The target was a DUF1292 domain-containing protein from Paenibacillaceae, and the sequence used may represent a single domain of it. Its binding site comprised the face and edge of a β-sheet, the adjoining loops and an acidic helix.

Target sequence: MQLRILGARTSYDKANGYVAHIQFEVDGHKQPYEATMQSDRGDEWSHSLFFLGESGSEEEIDAVEAELDTNDELFELLVDAAERAWNESETSRA

Starting sequence of the 92-residue minibinder: NNNNPENTRLLGRIRFKDKDGKSKKAEIRGPKDDPQEEAEEILEELLLQLDLAKDPEKLAELAKEAIREGLEKGETPEEIIEEIRKLREELN

Co-folded model of the target and the binder:
Amino acid sequence: MQLRILGARTSYDKANGYVAHIQFEVDGHKQPYEATMQSDRGDEWSHSLFFLGESGSEEEIDAVEAELDTNDELFELLVDAAERAWNESETSRA
Amino acid sequence: NNNNPENTRLLGRIRFKDKDGKSKKAEIRGPKDDPQEEAEEILEELLLQLDLAKDPEKLAELAKEAIREGLEKGETPEEIIEEIRKLREELN
Repeated sequence: MQLRILGARTSYDKANGYVAHIQFEVDGHKQPYEATMQSDRGDEWSHSLFFLGESGSEEEIDAVEAELDTNDELFELLVDAAERAWNESETSRA
Repeated sequence: NNNNPENTRLLGRIRFKDKDGKSKKAEIRGPKDDPQEEAEEILEELLLQLDLAKDPEKLAELAKEAIREGLEKGETPEEIIEEIRKLREELN
């Protein structure tokens, strides 16, 4: 499964911790996706997975979720995007 | 009273930690004709409420039903989100 990051943004507040929005596409799938990711301290991440915009194939999004659950390398691509977006946000506020 | 599950669509999938730190997942479904933007707003808030919950698995179970029923009754995302927040507060 080939995943491509389209965009990312990450914010922080004490109530919610880190919250990231990662837009990505998967080669051969009908619709792109958005993952919303959350972590209290940046060390463990929960996520929700949606179609970006219009609904696509449920079989395809089910495959994406199954792969994220079992492929640590792929999940780390999303975590890396969230971390980069936060680091870029931090630099801009300086 | 008999909702046909085949008249629903997947709104989103959520992966979260339960009270024991174990990874759990929830599949959230709603009406086939519901706009995706409304579903995203509701599910993002559910993800955040699960982080605040003392019993996230129970909250997810109750919220799944509240989301489906609320959307079927034509409740706004704001109304459904408020119900999720109240469920979390009652469980905490």

In the starting complex, the binder's first strand paired with the target's sheet at His47 and Leu49, beside the target helix bearing Glu58, Asp62, Glu65 and Asp69. The binder's first helix lay across the face of the sheet. All structures and changes in binding were computed, and none was measured. Each variant was made from, and compared with, the parent sequence, meaning the best design at that point.

## Isoleucine at position 13

The first variant carried isoleucine in place of Arg13, and predicted binding improved greatly. On the binder's first strand, arginine had formed a salt bridge with target Asp62 and rested against Glu65. Isoleucine gave up the salt bridge but reached target Ile61, keeping the Glu65 contact and the backbone pairing with Leu49. Nonpolar packing against the target helix therefore appeared to be worth more here than a charge pair. Elsewhere, binder Ser23 gained a hydrogen bond to target Asp69, while binder Gln36 left target Gly53. This variant became the parent sequence.

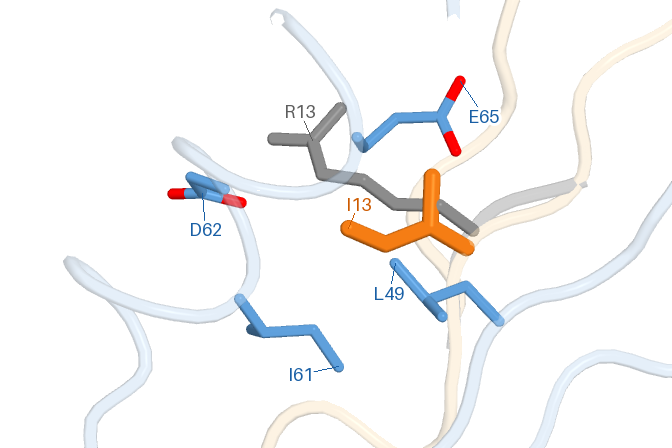
Isoleucine (orange) in place of binder Arg13 (gray), with target Leu49, Ile61, Asp62 and Glu65 in blue. Dashes in these pictures mark polar contacts in a single prediction; a bond that most other predictions lack is treated as absent in the text.

## Asparagine at position 48

The binder was given asparagine in place of Leu48, and the outcome was a decline in predicted binding. Leucine, on the first helix, had lain against target Asn16 and Gln38, whereas asparagine only grazed Asn16. Binder Glu44 and Leu47 also lost contact with target Thr36, and Glu44 lost its hydrogen bond to target His21. The smaller, polar side chain probably seated the helix less well, and it was not retained.

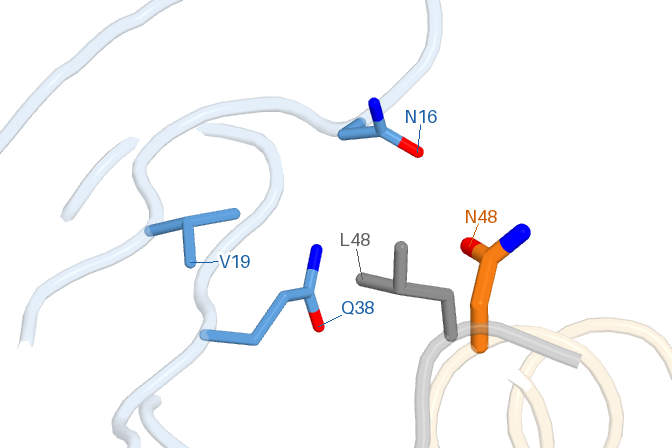
Asparagine in place of binder Leu48, with target Asn16, Val19 and Gln38.

## Tyrosine at position 47

The variant with tyrosine in place of Leu47 was predicted to bind far less tightly than the parent sequence. From the first helix, leucine had covered target Thr36, Gln38, Ser46 and His47. Tyrosine extended to target Met37 and Ser48 and hydrogen-bonded to Ser46 and the sheet's backbone. However, binder Ser23, Glu40 and Leu48 lost their contacts with target Asp69, Phe50 and Gln38, respectively. The bulky ring may have been accommodated at the expense of the surrounding interface. Leu47 was kept.

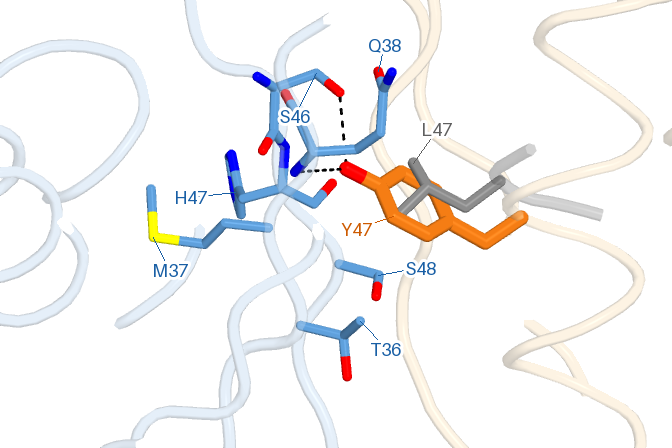
Tyrosine in place of binder Leu47, with target Thr36 to Gln38 and Ser46 to Ser48.

## Tyrosine at position 13

With tyrosine in place of Ile13, the binder was expected to bind about as avidly as the parent sequence. Tyrosine preserved the backbone pairing with target Leu49 and the packing against Ile61 and Glu65, and added a hydrogen bond to Asp62. Changes elsewhere were mixed, including new packing by binder Lys25 and Gln36 but lost hydrogen bonds from binder Ser23 and Glu44. Isoleucine and tyrosine both reached target Ile61, which arginine had not, supporting the inference that this contact mattered. Ile13 remained.

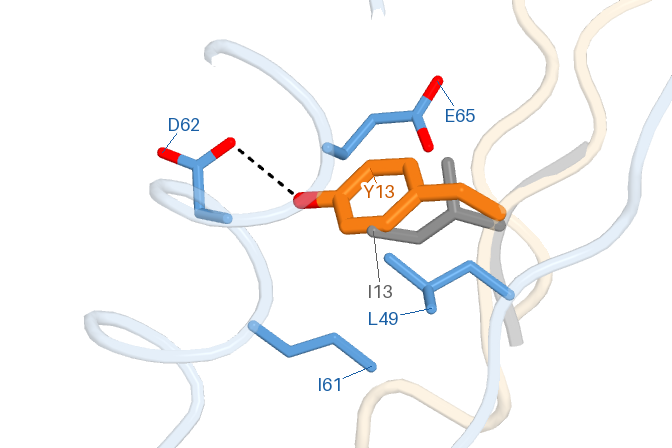
Tyrosine in place of binder Ile13, with target Leu49, Ile61, Asp62 and Glu65.

## Arginine at position 51

The next substitution examined was arginine in place of Asp51, and modelled binding improved. The aspartate, on the first helix, had touched target Gln38 while holding its negative charge near target Asp40. Arginine formed a salt bridge with Asp40, hydrogen-bonded to the backbone of target Ala15 and lay against Asn16 and Gln38. Turning repulsion into attraction plausibly explained the gain, although binder Leu47 lost contact with target Gln38. Arg51 was carried forward alongside Ile13.

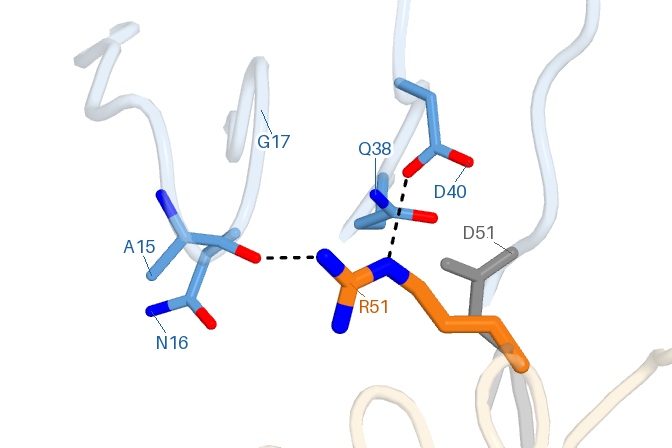
Arginine in place of binder Asp51, with target Ala15, Asn16, Gly17, Gln38 and Asp40.

## Threonine at position 23

Threonine was introduced in place of Ser23, and the result was a large decline in predicted binding. Serine, on the binder's second strand, had hydrogen-bonded to target Asp69, whereas threonine made no lasting contact with the target. Both carry a hydroxyl, but threonine's added methyl group may have disfavored the orientation needed for that bond. The contacts did not fully explain the size of the decline. Ser23 was retained.

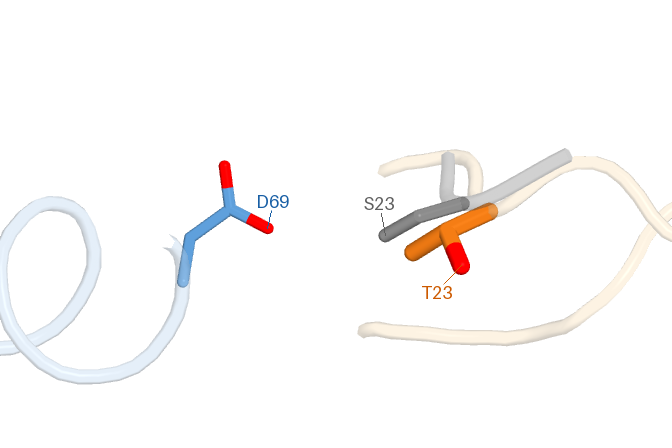
Threonine in place of binder Ser23, with target Asp69.

## Tyrosine at position 9

The variant with tyrosine in place of Arg9 was computed to bind about as tightly as the parent sequence. At this first-strand position, a hydrogen bond to target Ser55 gave way to packing against the same residue. Binder Leu10 lost its backbone hydrogen bond to target Glu58, while binder Glu40 gained contacts with target His21 and a salt bridge with the target's own Arg9. These changes may have offset one another, and the substitution was not adopted.

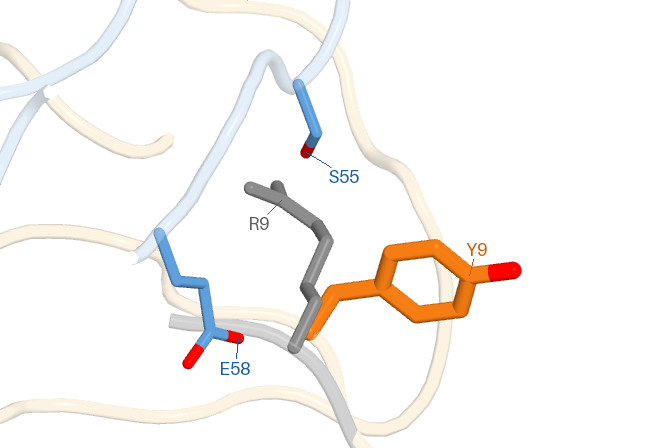
Tyrosine in place of binder Arg9, with target Ser55 and Glu58.

## Glutamate at position 15

A binder with glutamate in place of Arg15 was expected to bind less avidly than the parent sequence. From the first strand, arginine had formed salt bridges with target Glu65 and Asp69. Glutamate kept the backbone pairing and packing with target His47 but lost those bridges, and binder Ser23 also released Asp69. A new salt bridge from binder Lys25 to target Glu65 apparently could not make up for an acidic side chain beside an acidic helix. Arg15 stayed.

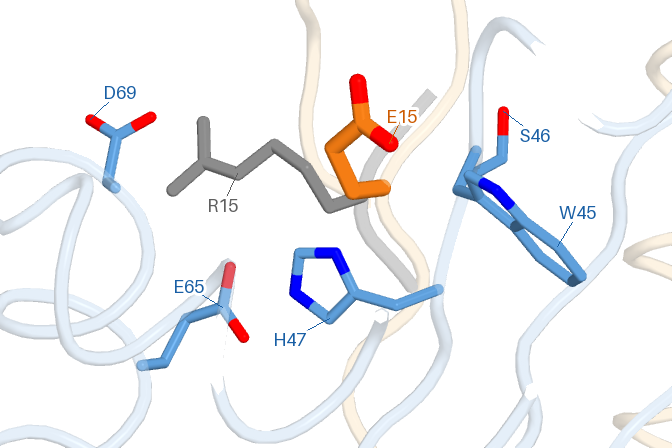
Glutamate in place of binder Arg15, with target Trp45, Ser46, His47, Glu65 and Asp69.

## Tyrosine at position 43

Here the substitution was tyrosine in place of Leu43, and predicted binding worsened. Both side chains reached from the first helix to target Phe50, so the contacts did not explain the difference. The larger, more polar tyrosine may simply have fitted less well. The parent sequence was unchanged.

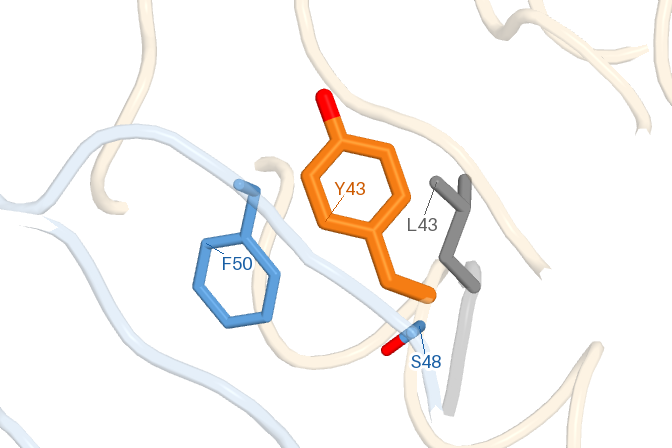
Tyrosine in place of binder Leu43, with target Ser48 and Phe50.

## Glutamate at position 47

The binder received glutamate in place of Leu47, and the computed outcome was a decline in binding. Glutamate stayed against target Ser46 and His47, exchanged Thr36 for Gln38, and hydrogen-bonded to Ser46, Ser48 and the His47 backbone. Binder Glu44 gained a hydrogen bond to target Thr36 but came near the like charge of target Glu34. The new bonds probably failed to repay the cost of removing water from a carboxylate. As with tyrosine, added polar contacts did not outperform leucine, which was kept.

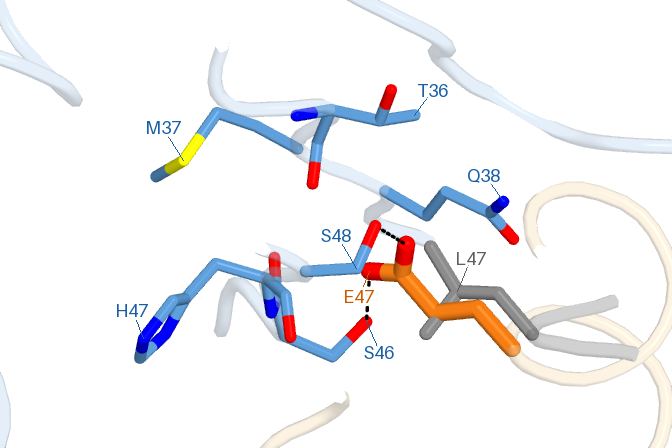
Glutamate in place of binder Leu47, with target Thr36 to Gln38 and Ser46 to Ser48.

## Threonine at position 14

The variant with threonine in place of Ile14 was predicted to bind more tightly than the parent sequence. Isoleucine, on the first strand, had merely rested against target Ser48, whereas threonine hydrogen-bonded to it. Threonine retains the β-branching that suits a strand, and its hydroxyl probably made a better partner for the serine. Meanwhile, contact with target Gln38 passed from binder Arg51 to Leu47. Thr14 joined Ile13 and Arg51 in the parent sequence.

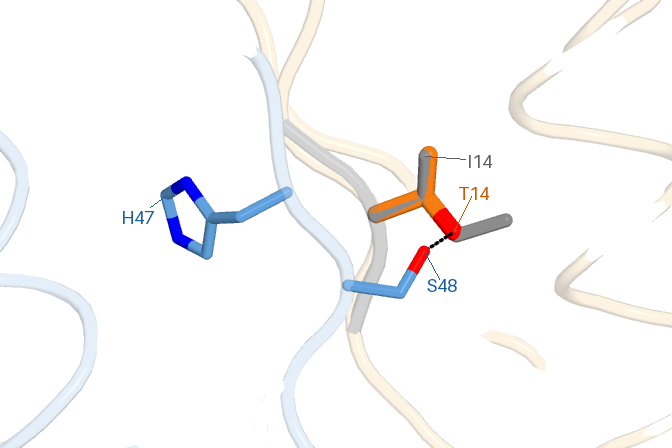
Threonine in place of binder Ile14, with target His47 and Ser48.

## Asparagine at position 48, revisited

With asparagine in place of Leu48, now alongside Thr14 and Arg51, the binder was expected to bind less avidly than the parent sequence. This time asparagine hydrogen-bonded to target Asn16, and binder Arg51 gained packing against target Asp40, but leucine's packing against Asn16 and Gln38 was again lost. A decline in both backgrounds suggested that nonpolar bulk was useful here. Leu48 was retained.

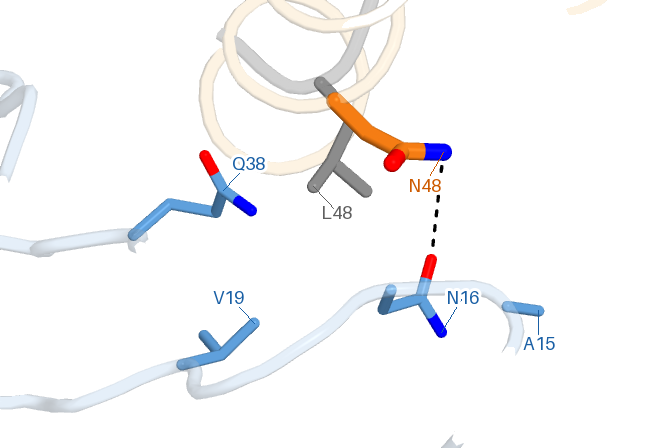
Asparagine in place of binder Leu48, with target Ala15, Asn16, Val19 and Gln38.

## Serine at position 20

When the substitution was serine in place of Asp20, predicted binding held about level. Neither side chain made persistent contact with the target from this binder loop, which probably accounted for the result. The parent sequence kept Asp20.

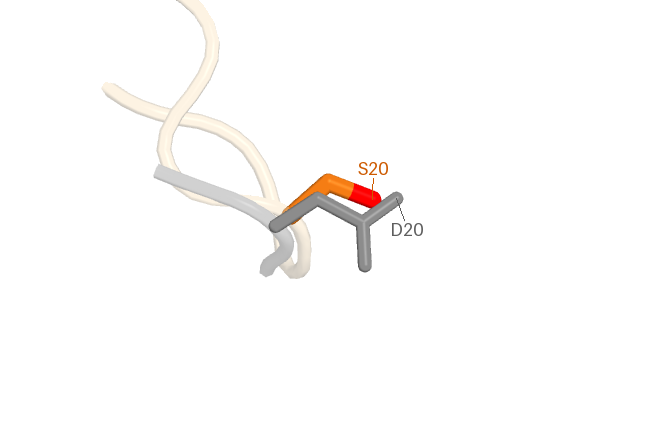
Serine in place of binder Asp20, with no target residue close enough to be drawn.

## Lysine at position 83

Lysine was introduced in place of Glu83, with essentially no change in computed binding. Neither residue engaged the target steadily from the binder's third helix. Binder Arg51 regained contact with target Gln38, without evident benefit, and the substitution was not carried forward.

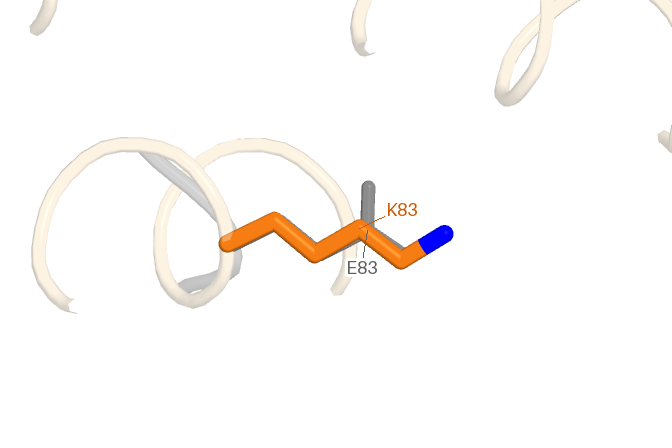
Lysine in place of binder Glu83, with no target residue near enough to appear.

## Lysine at position 61

The variant with lysine in place of Glu61 was modelled to bind about as tightly as the parent sequence. This position on the binder's second helix had no stable target contact before or after, so the reversed charge presumably had little to act on. Glu61 remained.

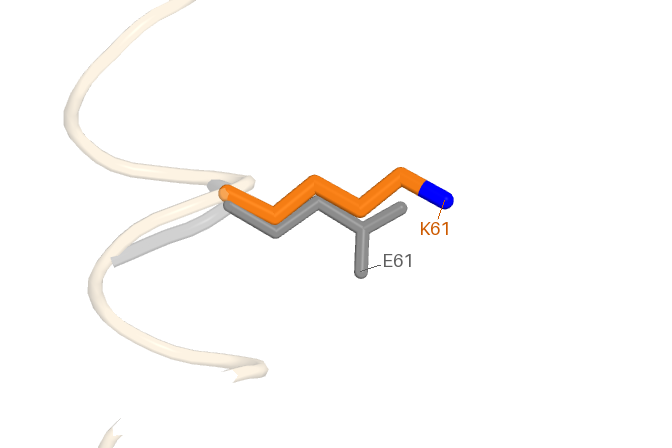
Lysine in place of binder Glu61, with no target residue within drawing distance.

## Arginine at position 44

The binder with arginine in place of Glu44 was expected to bind less avidly than the parent sequence. Glutamate, on the first helix, had hydrogen-bonded to target His21. Arginine instead lay against His21 and Thr36, hydrogen-bonded to Thr36 and formed a salt bridge with target Glu34. It also approached the positive charge of target Arg9, and binder Leu47 lost contact with target Gln38. That repulsion and the lost contacts may have outweighed the gains. Glu44 was kept.

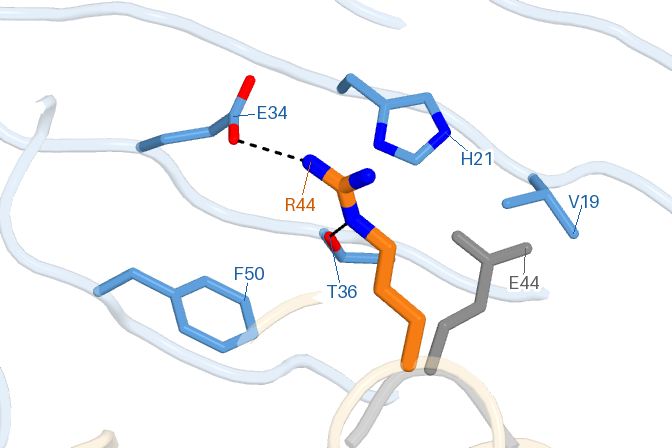
Arginine in place of binder Glu44, with target Val19, His21, Glu34, Thr36 and Phe50.

## The final design and the target's preferences

The best design combined isoleucine in place of Arg13, threonine in place of Ile14 and arginine in place of Asp51. It was predicted to bind far better than the starting sequence, and its interface was modelled with confidence.

Final sequence: NNNNPENTRLLGITRFKDKDGKSKKAEIRGPKDDPQEEAEEILEELLLQLRLAKDPEKLAELAKEAIREGLEKGETPEEIIEEIRKLREELN

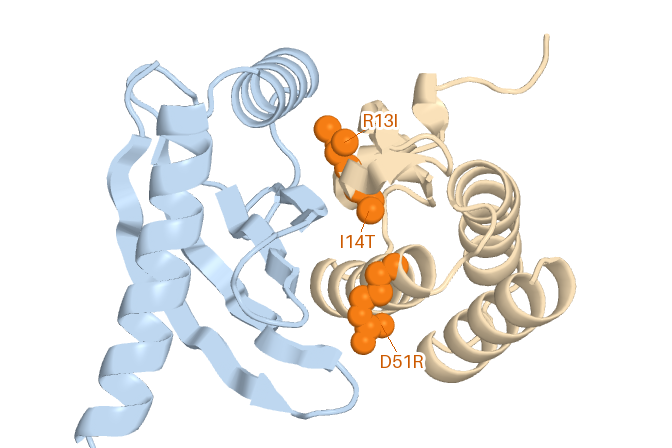
The final complex, with the target in pale blue, the binder in pale orange and the side chains that differ from the start as orange spheres.

The binder's first strand and first helix carried most of the interface. Along the strand, which paired with the target's sheet, the predictions favored isoleucine or tyrosine at position 13 against target Ile61, a hydroxyl at 14 for target Ser48, and arginine at 15 for target Glu65 and Asp69. On the second strand, they favored serine at 23, also facing Asp69. Along the helix, they favored leucines at 43, 47 and 48 against the sheet, glutamate at 44 for target His21, and arginine at 51 for target Asp40.

The predictions disfavored acidic residues at binder positions 15, 47 and 51, arginine at 13 and 44, tyrosine at 43 and 47, asparagine at 48 and threonine at 23. The substitutions tried at 9, 20, 61 and 83 made little difference. Overall, predicted binding was best where charge and polarity matched the immediate surroundings, and extra hydrogen bonds or salt bridges did not by themselves ensure a gain.